A phenylalanine sits on an exposed loop of TsaE, a tRNA threonylcarbamoyladenosine biosynthesis protein from Bacteroidota, and both helices of a 64-residue minibinder gather around its ring.

The target sequence is: MHYTITKENIHSVAKEVLQQLTQYKVWAFYAAMGSGKTTFIHALCDVMGVSDAVGSPTFSIINEYKAADGSVVYHLDLYRIKDEEEAIQAGVEDVLYSGDLCFVEWPEKIPDLFPAATVQLSIDVVDSTTRRLTVKVPS

The starting binder is: SELERELQRKKDWLAYVTYKYEDAVATILFFGVENMTEQQARDLAIYIAKIEKAKRQIAEIEAR

The predicted pose of the binder on its target:
């Protein structure tokens, strides 16, 4: 699946992606530094009715939020993780297998920890106001 | 040494907060600078303060 994302359509794209990926709990976001993957994660959380300012500076590896329907959403920022052992000790693996929705940044840090049913989302910069989203579901 | 480990931790921290700052700037540019929210401005101020502090701490360690 491919989407062109602009400021005008980002929430509509997020809503569609959420509707199409309802069966998948772990979403791994692949993007270059400064590509705006956090921007799309914010839009997903907005659509889900998360009241906290997702992406505001917490500096935590694991962030837990509650959606409007009462479900739990995790946002994982793995930038600071050095290896998979550190990720396990931080509780990352427990969260990935929790059954709750997980948005994972820097998934390259933990290639062997993901469930088989992990969705890959790639965000590419087209220009400063335009992104391209590619969604690859597990075979 | 402990001093070398402290320096590396500060450099790693500086790299991390710099990345967060750059991502926040990219987000602001995506929506247009004229649409920057008060929360986004507060977030940038936090990142800038952390970057400046980390640079001072690194400079102090390197001067020892």
């Amino acid at each position: 699946m491919h989407y062109t994302i602009t400021k005008e359509n980002i929430h509509s794209v997020a809503k569609e992606v959420l509707q199409q990926l309802t069966q998948y709990k772990v979403w791994a976001f692949y993007a270059a530094m400064g590509s705006g993957k956090t921007t799309f994660i914010h839009a997903l959380c907005d659509v889900m009715g998360v009241s906290d300012a997702v992406g505001s500076p917490t500096f935590s590896i694991i962030n837990e939020y509650k959606a409007a329907d009462g479900s739990v959403v995790y946002h994982l920022d793995l930038y600071r993780i050095k290896d998979e052992e550190e990720a396990i000790q931080a509780g990352v693996e427990d969260v990935l297998y929790s059954g709750d929705l997980c948005f994972v940044e820097w998934p390259e840090k933990i290639p062997d920890l993901f469930p088989a049913a992990t969705v890959q989302l790639s965000i590419d910069v087209v220009d400063s106001t335009t992104r391209r989203l590619t969604v690859k579901v597990p075979s | 040494s402990e001093l070398e480990r402290e320096l590396q931790r500060k450099k790693d921290w500086l790299a991390y907060v710099t990345y967060k700052y750059e991502d926040a700037v990219a987000t602001i540019l995506f929506f247009g600078v004229e649409n920057m929210t008060e929360q986004q401005a507060r977030d940038l101020a936090i990142y800038i303060a952390k970057i400046e502090k980390a640079k001072r701490q690194i400079a102090e360690i390197e001067a020892r």

All structures here are predicted, and every verdict on binding is computed from them rather than measured.

That phenylalanine, Phe59, meets the binder's Trp13 and Tyr16 on the first helix and Ile46, Tyr47 and Lys50 on the second. The first helix continues across the target, placing Tyr19 against target Met33, Tyr79 and Trp106, Asp23 beside target Thr38, and Phe30 and Phe31 near target Lys7. Each variant below is made from the best design so far, called the parent, and compared with it.

The first variant combines Y16W, K20S and L29R, and is predicted to bind worse. Tryptophan keeps the packing of binder Tyr16 but loses its hydrogen bond to target Asp77, while serine cannot replace the salt bridge from Lys20 to the same aspartate. Binder position 29 only grazes the target either way. Leaving Asp77 without these partners is a plausible cost, though the swaps cannot be separated.

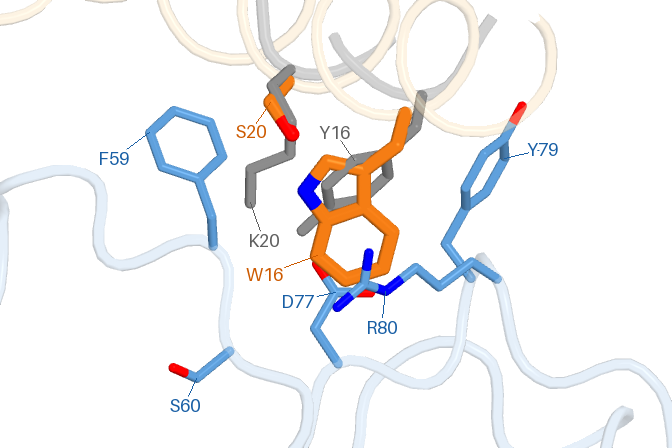
Y16W and K20S near target Phe59, Asp77, Tyr79 and Arg80, with old side chains gray, new ones orange and target residues blue. These views use one predicted model apiece and draw its polar contacts as dashes; a bond that most other predictions lack is treated as absent in the text.

With F30Y alone, predicted binding is far worse. Binder Phe30 nestles among target Ile5, Thr6, Lys7, Ile10, Thr39, Thr129 and Arg131. Tyrosine hydrogen-bonds to the backbone of Ile5 and Thr129, but its packing shifts to the target stretch from Ser128 to Arg131, and binder Tyr19 and Asp23 lose hydrogen bonds. Accommodating the hydroxyl seems to displace the helix.

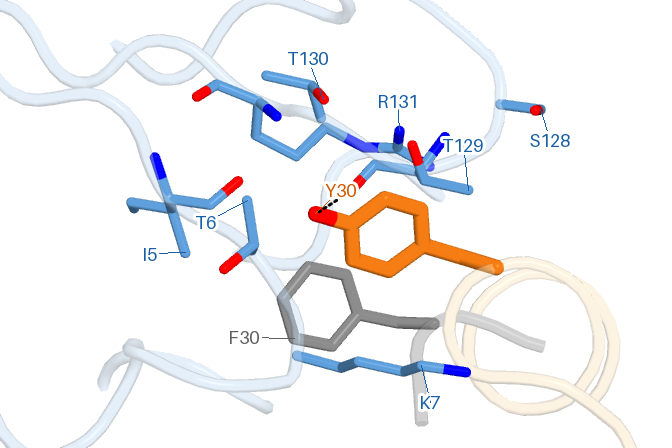
F30Y among target Ile5, Lys7, Thr129 and Arg131.

D23N, F30K and Q39H together are also predicted to bind far worse. The variant cannot be placed reliably on the target, so its contacts are unknown. Putting a charge where binder Phe30 packs is one reasonable suspect.

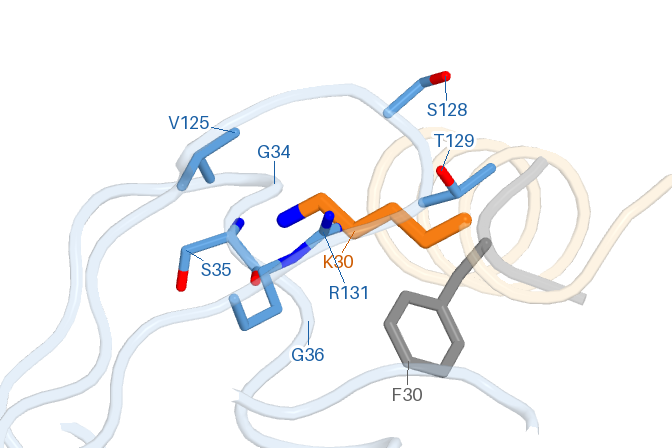
F30K, overlaid on the parent's pose, near target Ser35, Thr129 and Arg131.

Pairing Y19M with F30L weakens predicted binding. Methionine still lies against target Met33, Tyr79 and Trp106, but lacks the hydroxyl that bonds to Glu105 and Trp106. Leucine reaches only target Thr129 and Arg131, a fraction of what the phenyl ring covers. Both swaps preserve hydrophobic character while giving up something more specific.

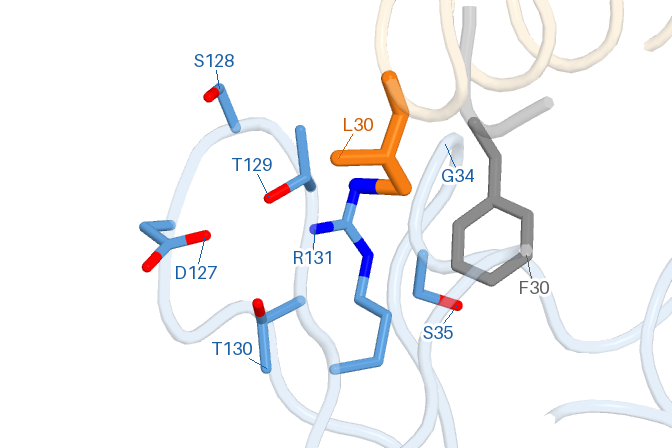
F30L beside target Thr129 and Arg131.

A26K, on the first helix, is predicted to bind worse. Alanine just brushes target Gly34, whereas lysine packs against it, so the contacts alone do not explain the decline. A long, positive side chain may be unwelcome so near target Arg131.

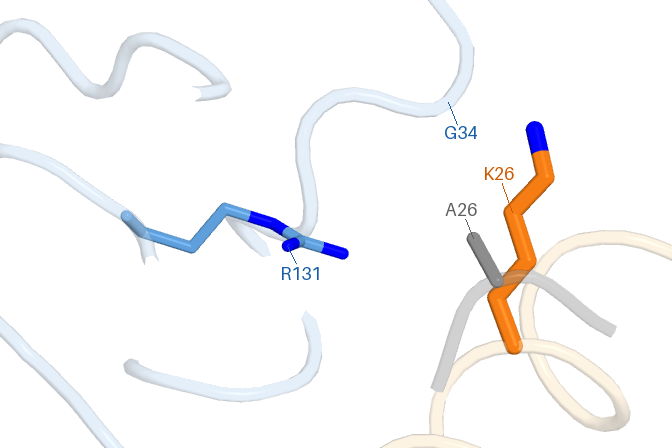
A26K with target Gly34 and Arg131.

The D23E variant is predicted to bind better and becomes the parent. Where aspartate hydrogen-bonds to target Thr38, glutamate reaches the backbone of Gly34, Ser35, Gly36 and Lys37. Glycine-rich loops of this kind often cradle a negative group with their backbone amides, and the extra methylene probably brings the carboxylate within range. The gain comes despite the nearby negative charge of target Glu105 and the loss of the bond from binder Tyr16 to target Asp77.

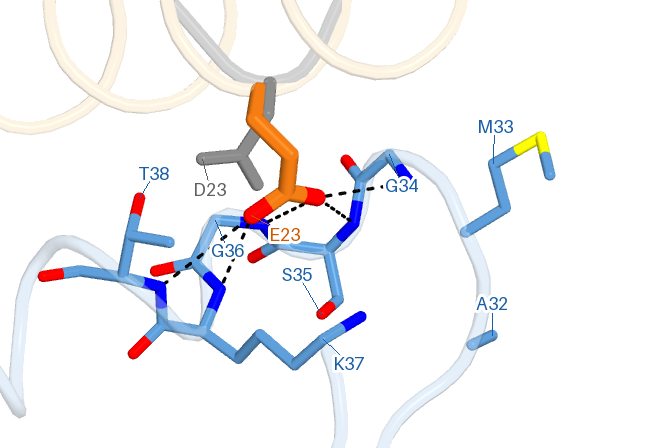
D23E beside the target segment from Ala32 to Thr38.

Combining F30I and D43M makes predicted binding far worse. In the parent, binder Phe30 packs broadly and Asp43 rests on target Pro57, but the variant has no dependable pose to compare. A branched isoleucine may be a poor substitute for the flat ring, although the methionine could contribute too.

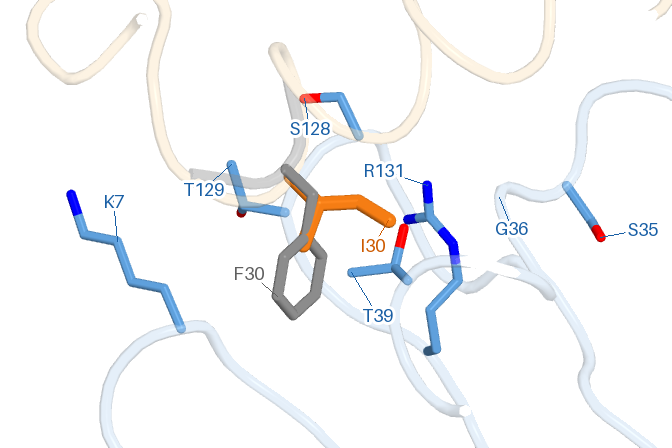
F30I, superimposed on the parent's pose, near target Lys7, Thr39 and Arg131.

K10Q, E22I and F31L give a variant that is predicted to bind better, and all three swaps carry forward. Binder position 10 makes no lasting contact before or after. Ile22 packs against target Met33, which glutamate hardly reaches, giving a nonpolar side chain a nonpolar partner. Leu31 keeps target Lys7 and Thr39 but lets go of Ile10. Meanwhile binder Tyr19 gains a hydrogen bond to target Asp77, and the packing of binder Phe30 shifts. No single swap can claim the improvement.

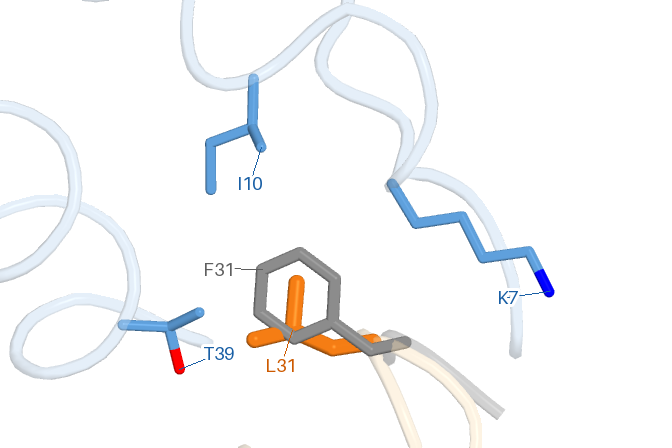
F31L with target Lys7, Ile10 and Thr39.

Y16L with Y19N is predicted to bind far worse than this new parent. Leucine retains the packing partners of binder Tyr16. Asparagine, much shorter than Tyr19, still touches target Met33 and Tyr79 but loses both packing and hydrogen bonds with Asp77 and Trp106, making it the likelier source of trouble.

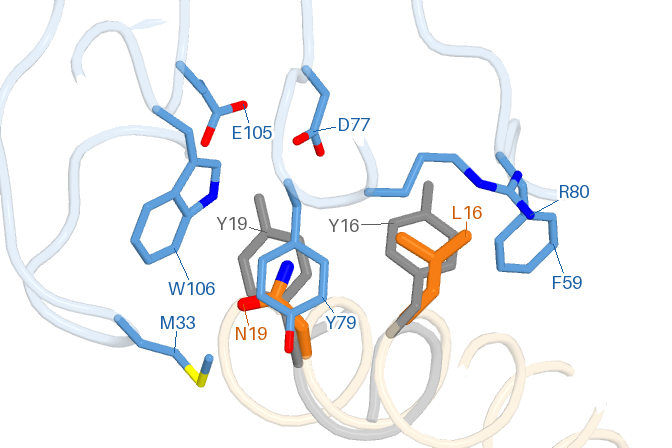
Y19N and Y16L among target Phe59, Asp77, Tyr79 and Trp106.

A15S leaves predicted binding essentially unchanged, and the parent stays. Serine offers a hydrogen bond to target Tyr79, which alanine only skims. At the edge of an interface, such a bond may do little more than replace one with water.

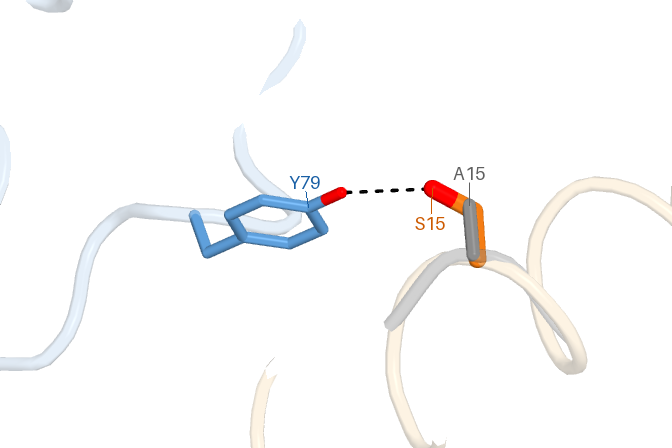
A15S next to target Tyr79.

A variant carrying A15P and I22F is predicted to bind worse. Proline remains at the fringe of target Tyr79, and phenylalanine fails to keep the contact that binder Ile22 makes with target Met33. Either that lost packing or proline's tendency to disturb a helix could be responsible.

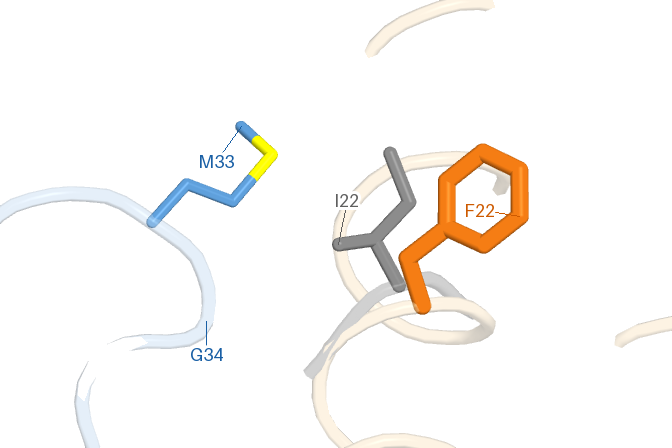
I22F near target Met33 and Gly34.

For W13Y, L31P and D43S, the prediction is far worse binding. Tyrosine loses the hold of binder Trp13 on target Phe59 and Arg80. Binder Pro31 and Ser43 keep their predecessors' partners, but Thr27 comes away from target Thr39, perhaps because proline distorts the end of the helix. New hydrogen bonds involving the backbone elsewhere evidently do not compensate.

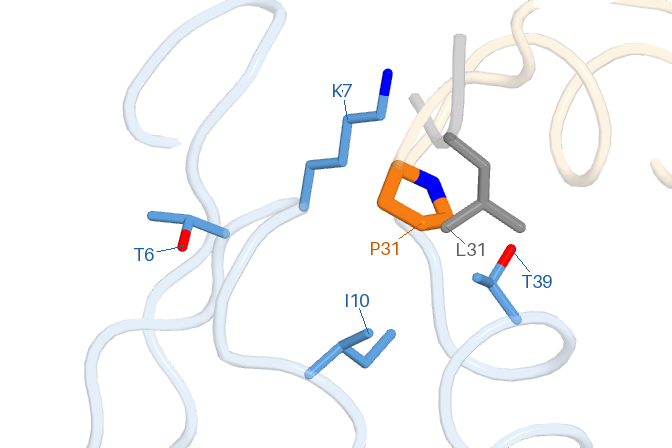
L31P beside target Thr6, Lys7, Ile10 and Thr39.

Y19H and K20R together are predicted to bind worse. Histidine preserves much of the tyrosine's packing and its bond to target Asp77, but not the bond to Trp106. Arginine abandons the salt bridge with Asp77 for the backbone of target Thr58. Keeping a ring or a charge does not ensure that it keeps its partners.

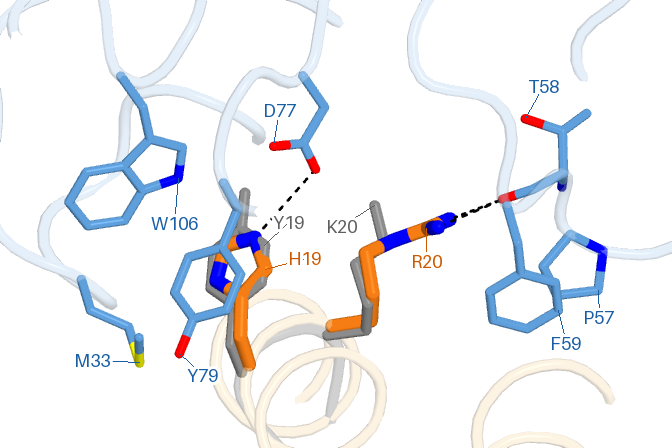
Y19H and K20R near target Thr58, Asp77, Tyr79 and Trp106.

Predicted binding falls sharply with Y19F, E23L and Q39Y. No trustworthy pose emerges, so any explanation rests on the parent. There, the binder's Tyr19 hydroxyl bonds to target Asp77 and Trp106, its Glu23 carboxylate bonds to target Gly34 and Thr38, and its Gln39 touches target Val54. Removing the hydroxyl and carboxylate at once probably takes away important anchors.

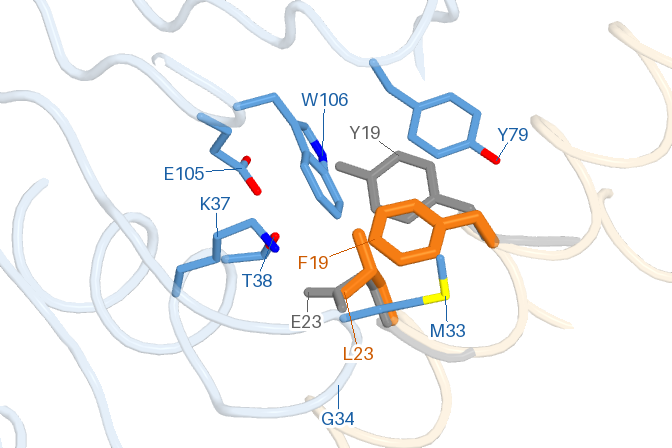
Y19F and E23L, laid over the parent's pose, near target Gly34, Lys37, Thr38 and Trp106.

A15S paired with K50E is predicted to bind better, and this variant becomes the parent. Binder Ser15 bonds to target Tyr79 through both side chain and backbone, while Glu50 has less contact with target Phe59 than lysine does. Since A15S alone makes no appreciable difference, the gain seems to need K50E, by itself or in combination. The contacts do not show why.

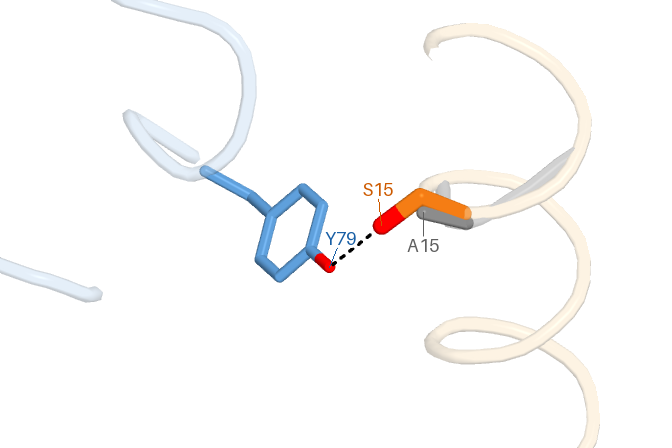
A15S alongside target Tyr79.

With Y16D and Y19L, the design is predicted to bind far worse. Aspartate forms a salt bridge with target Arg80 but surrenders the ring's packing against Phe59 and Tyr79. Leucine stays against target Met33, Tyr79 and Trp106, yet cannot hydrogen-bond to Asp77 or Trp106. The new charge pair appears to be a poor exchange for these losses.

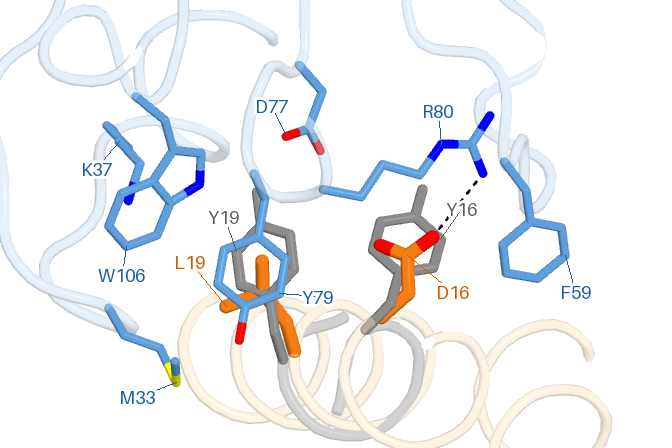
Y19L and Y16D among target Phe59, Asp77, Arg80 and Trp106.

Y19W on its own is predicted to bind far worse. Of the tyrosine's target partners, Met33, Asp77, Tyr79 and Trp106, tryptophan retains only Met33. Binder Ser15 also loses a hydrogen bond to target Tyr79, and binder Glu23 its salt bridge with target Lys37. The larger ring probably cannot fit where tyrosine sits.

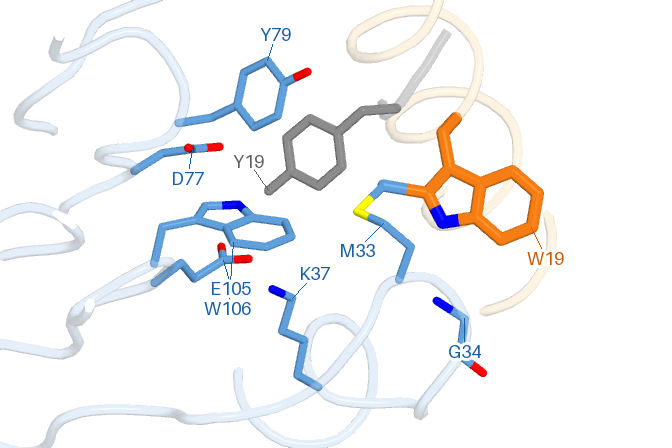
Y19W with target Met33, Asp77, Tyr79 and Trp106.

The best design overall carries K10Q, A15S, E22I, D23E, F31L and K50E. It is predicted to bind far better than the starting binder, and its interface is modelled with confidence.

Its sequence is: SELERELQRQKDWLSYVTYKYIEAVATILFLGVENMTEQQARDLAIYIAEIEKAKRQIAEIEAR

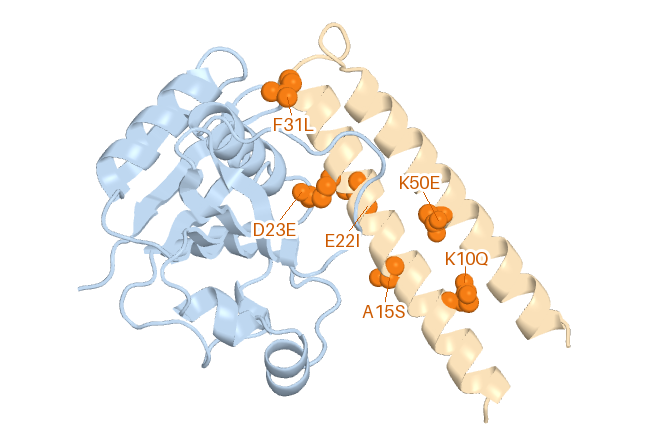
The whole final complex, with the target pale blue, the binder pale orange and side chains that differ from the start as orange spheres.

The predictions favor a binder whose first helix presents tyrosine at 19, glutamate at 23 and phenylalanine at 30, each supported by a single-swap comparison. Tyr19 combines ring packing with hydrogen bonds to target Asp77 and Trp106. Glu23 has the length and charge to engage the target's Gly34 backbone, Lys37 and Thr38. Phe30 lays a plain aromatic ring between the target segments around Ile5 and Arg131.

With less direct evidence, they also favor keeping binder Trp13, Tyr16, Ile46 and Tyr47 around target Phe59, a lysine at 20 for target Asp77, and an aliphatic side chain at 22 for target Met33. Ser15, Leu31 and Glu50 suit the binder in the combinations tried. The predictions argue against replacing Tyr19 or Phe30, even with close relatives, against lysine at 26 and, more tentatively, against proline in the first helix. On this target, a new polar contact is not expected to pay for the loss of well-fitted packing.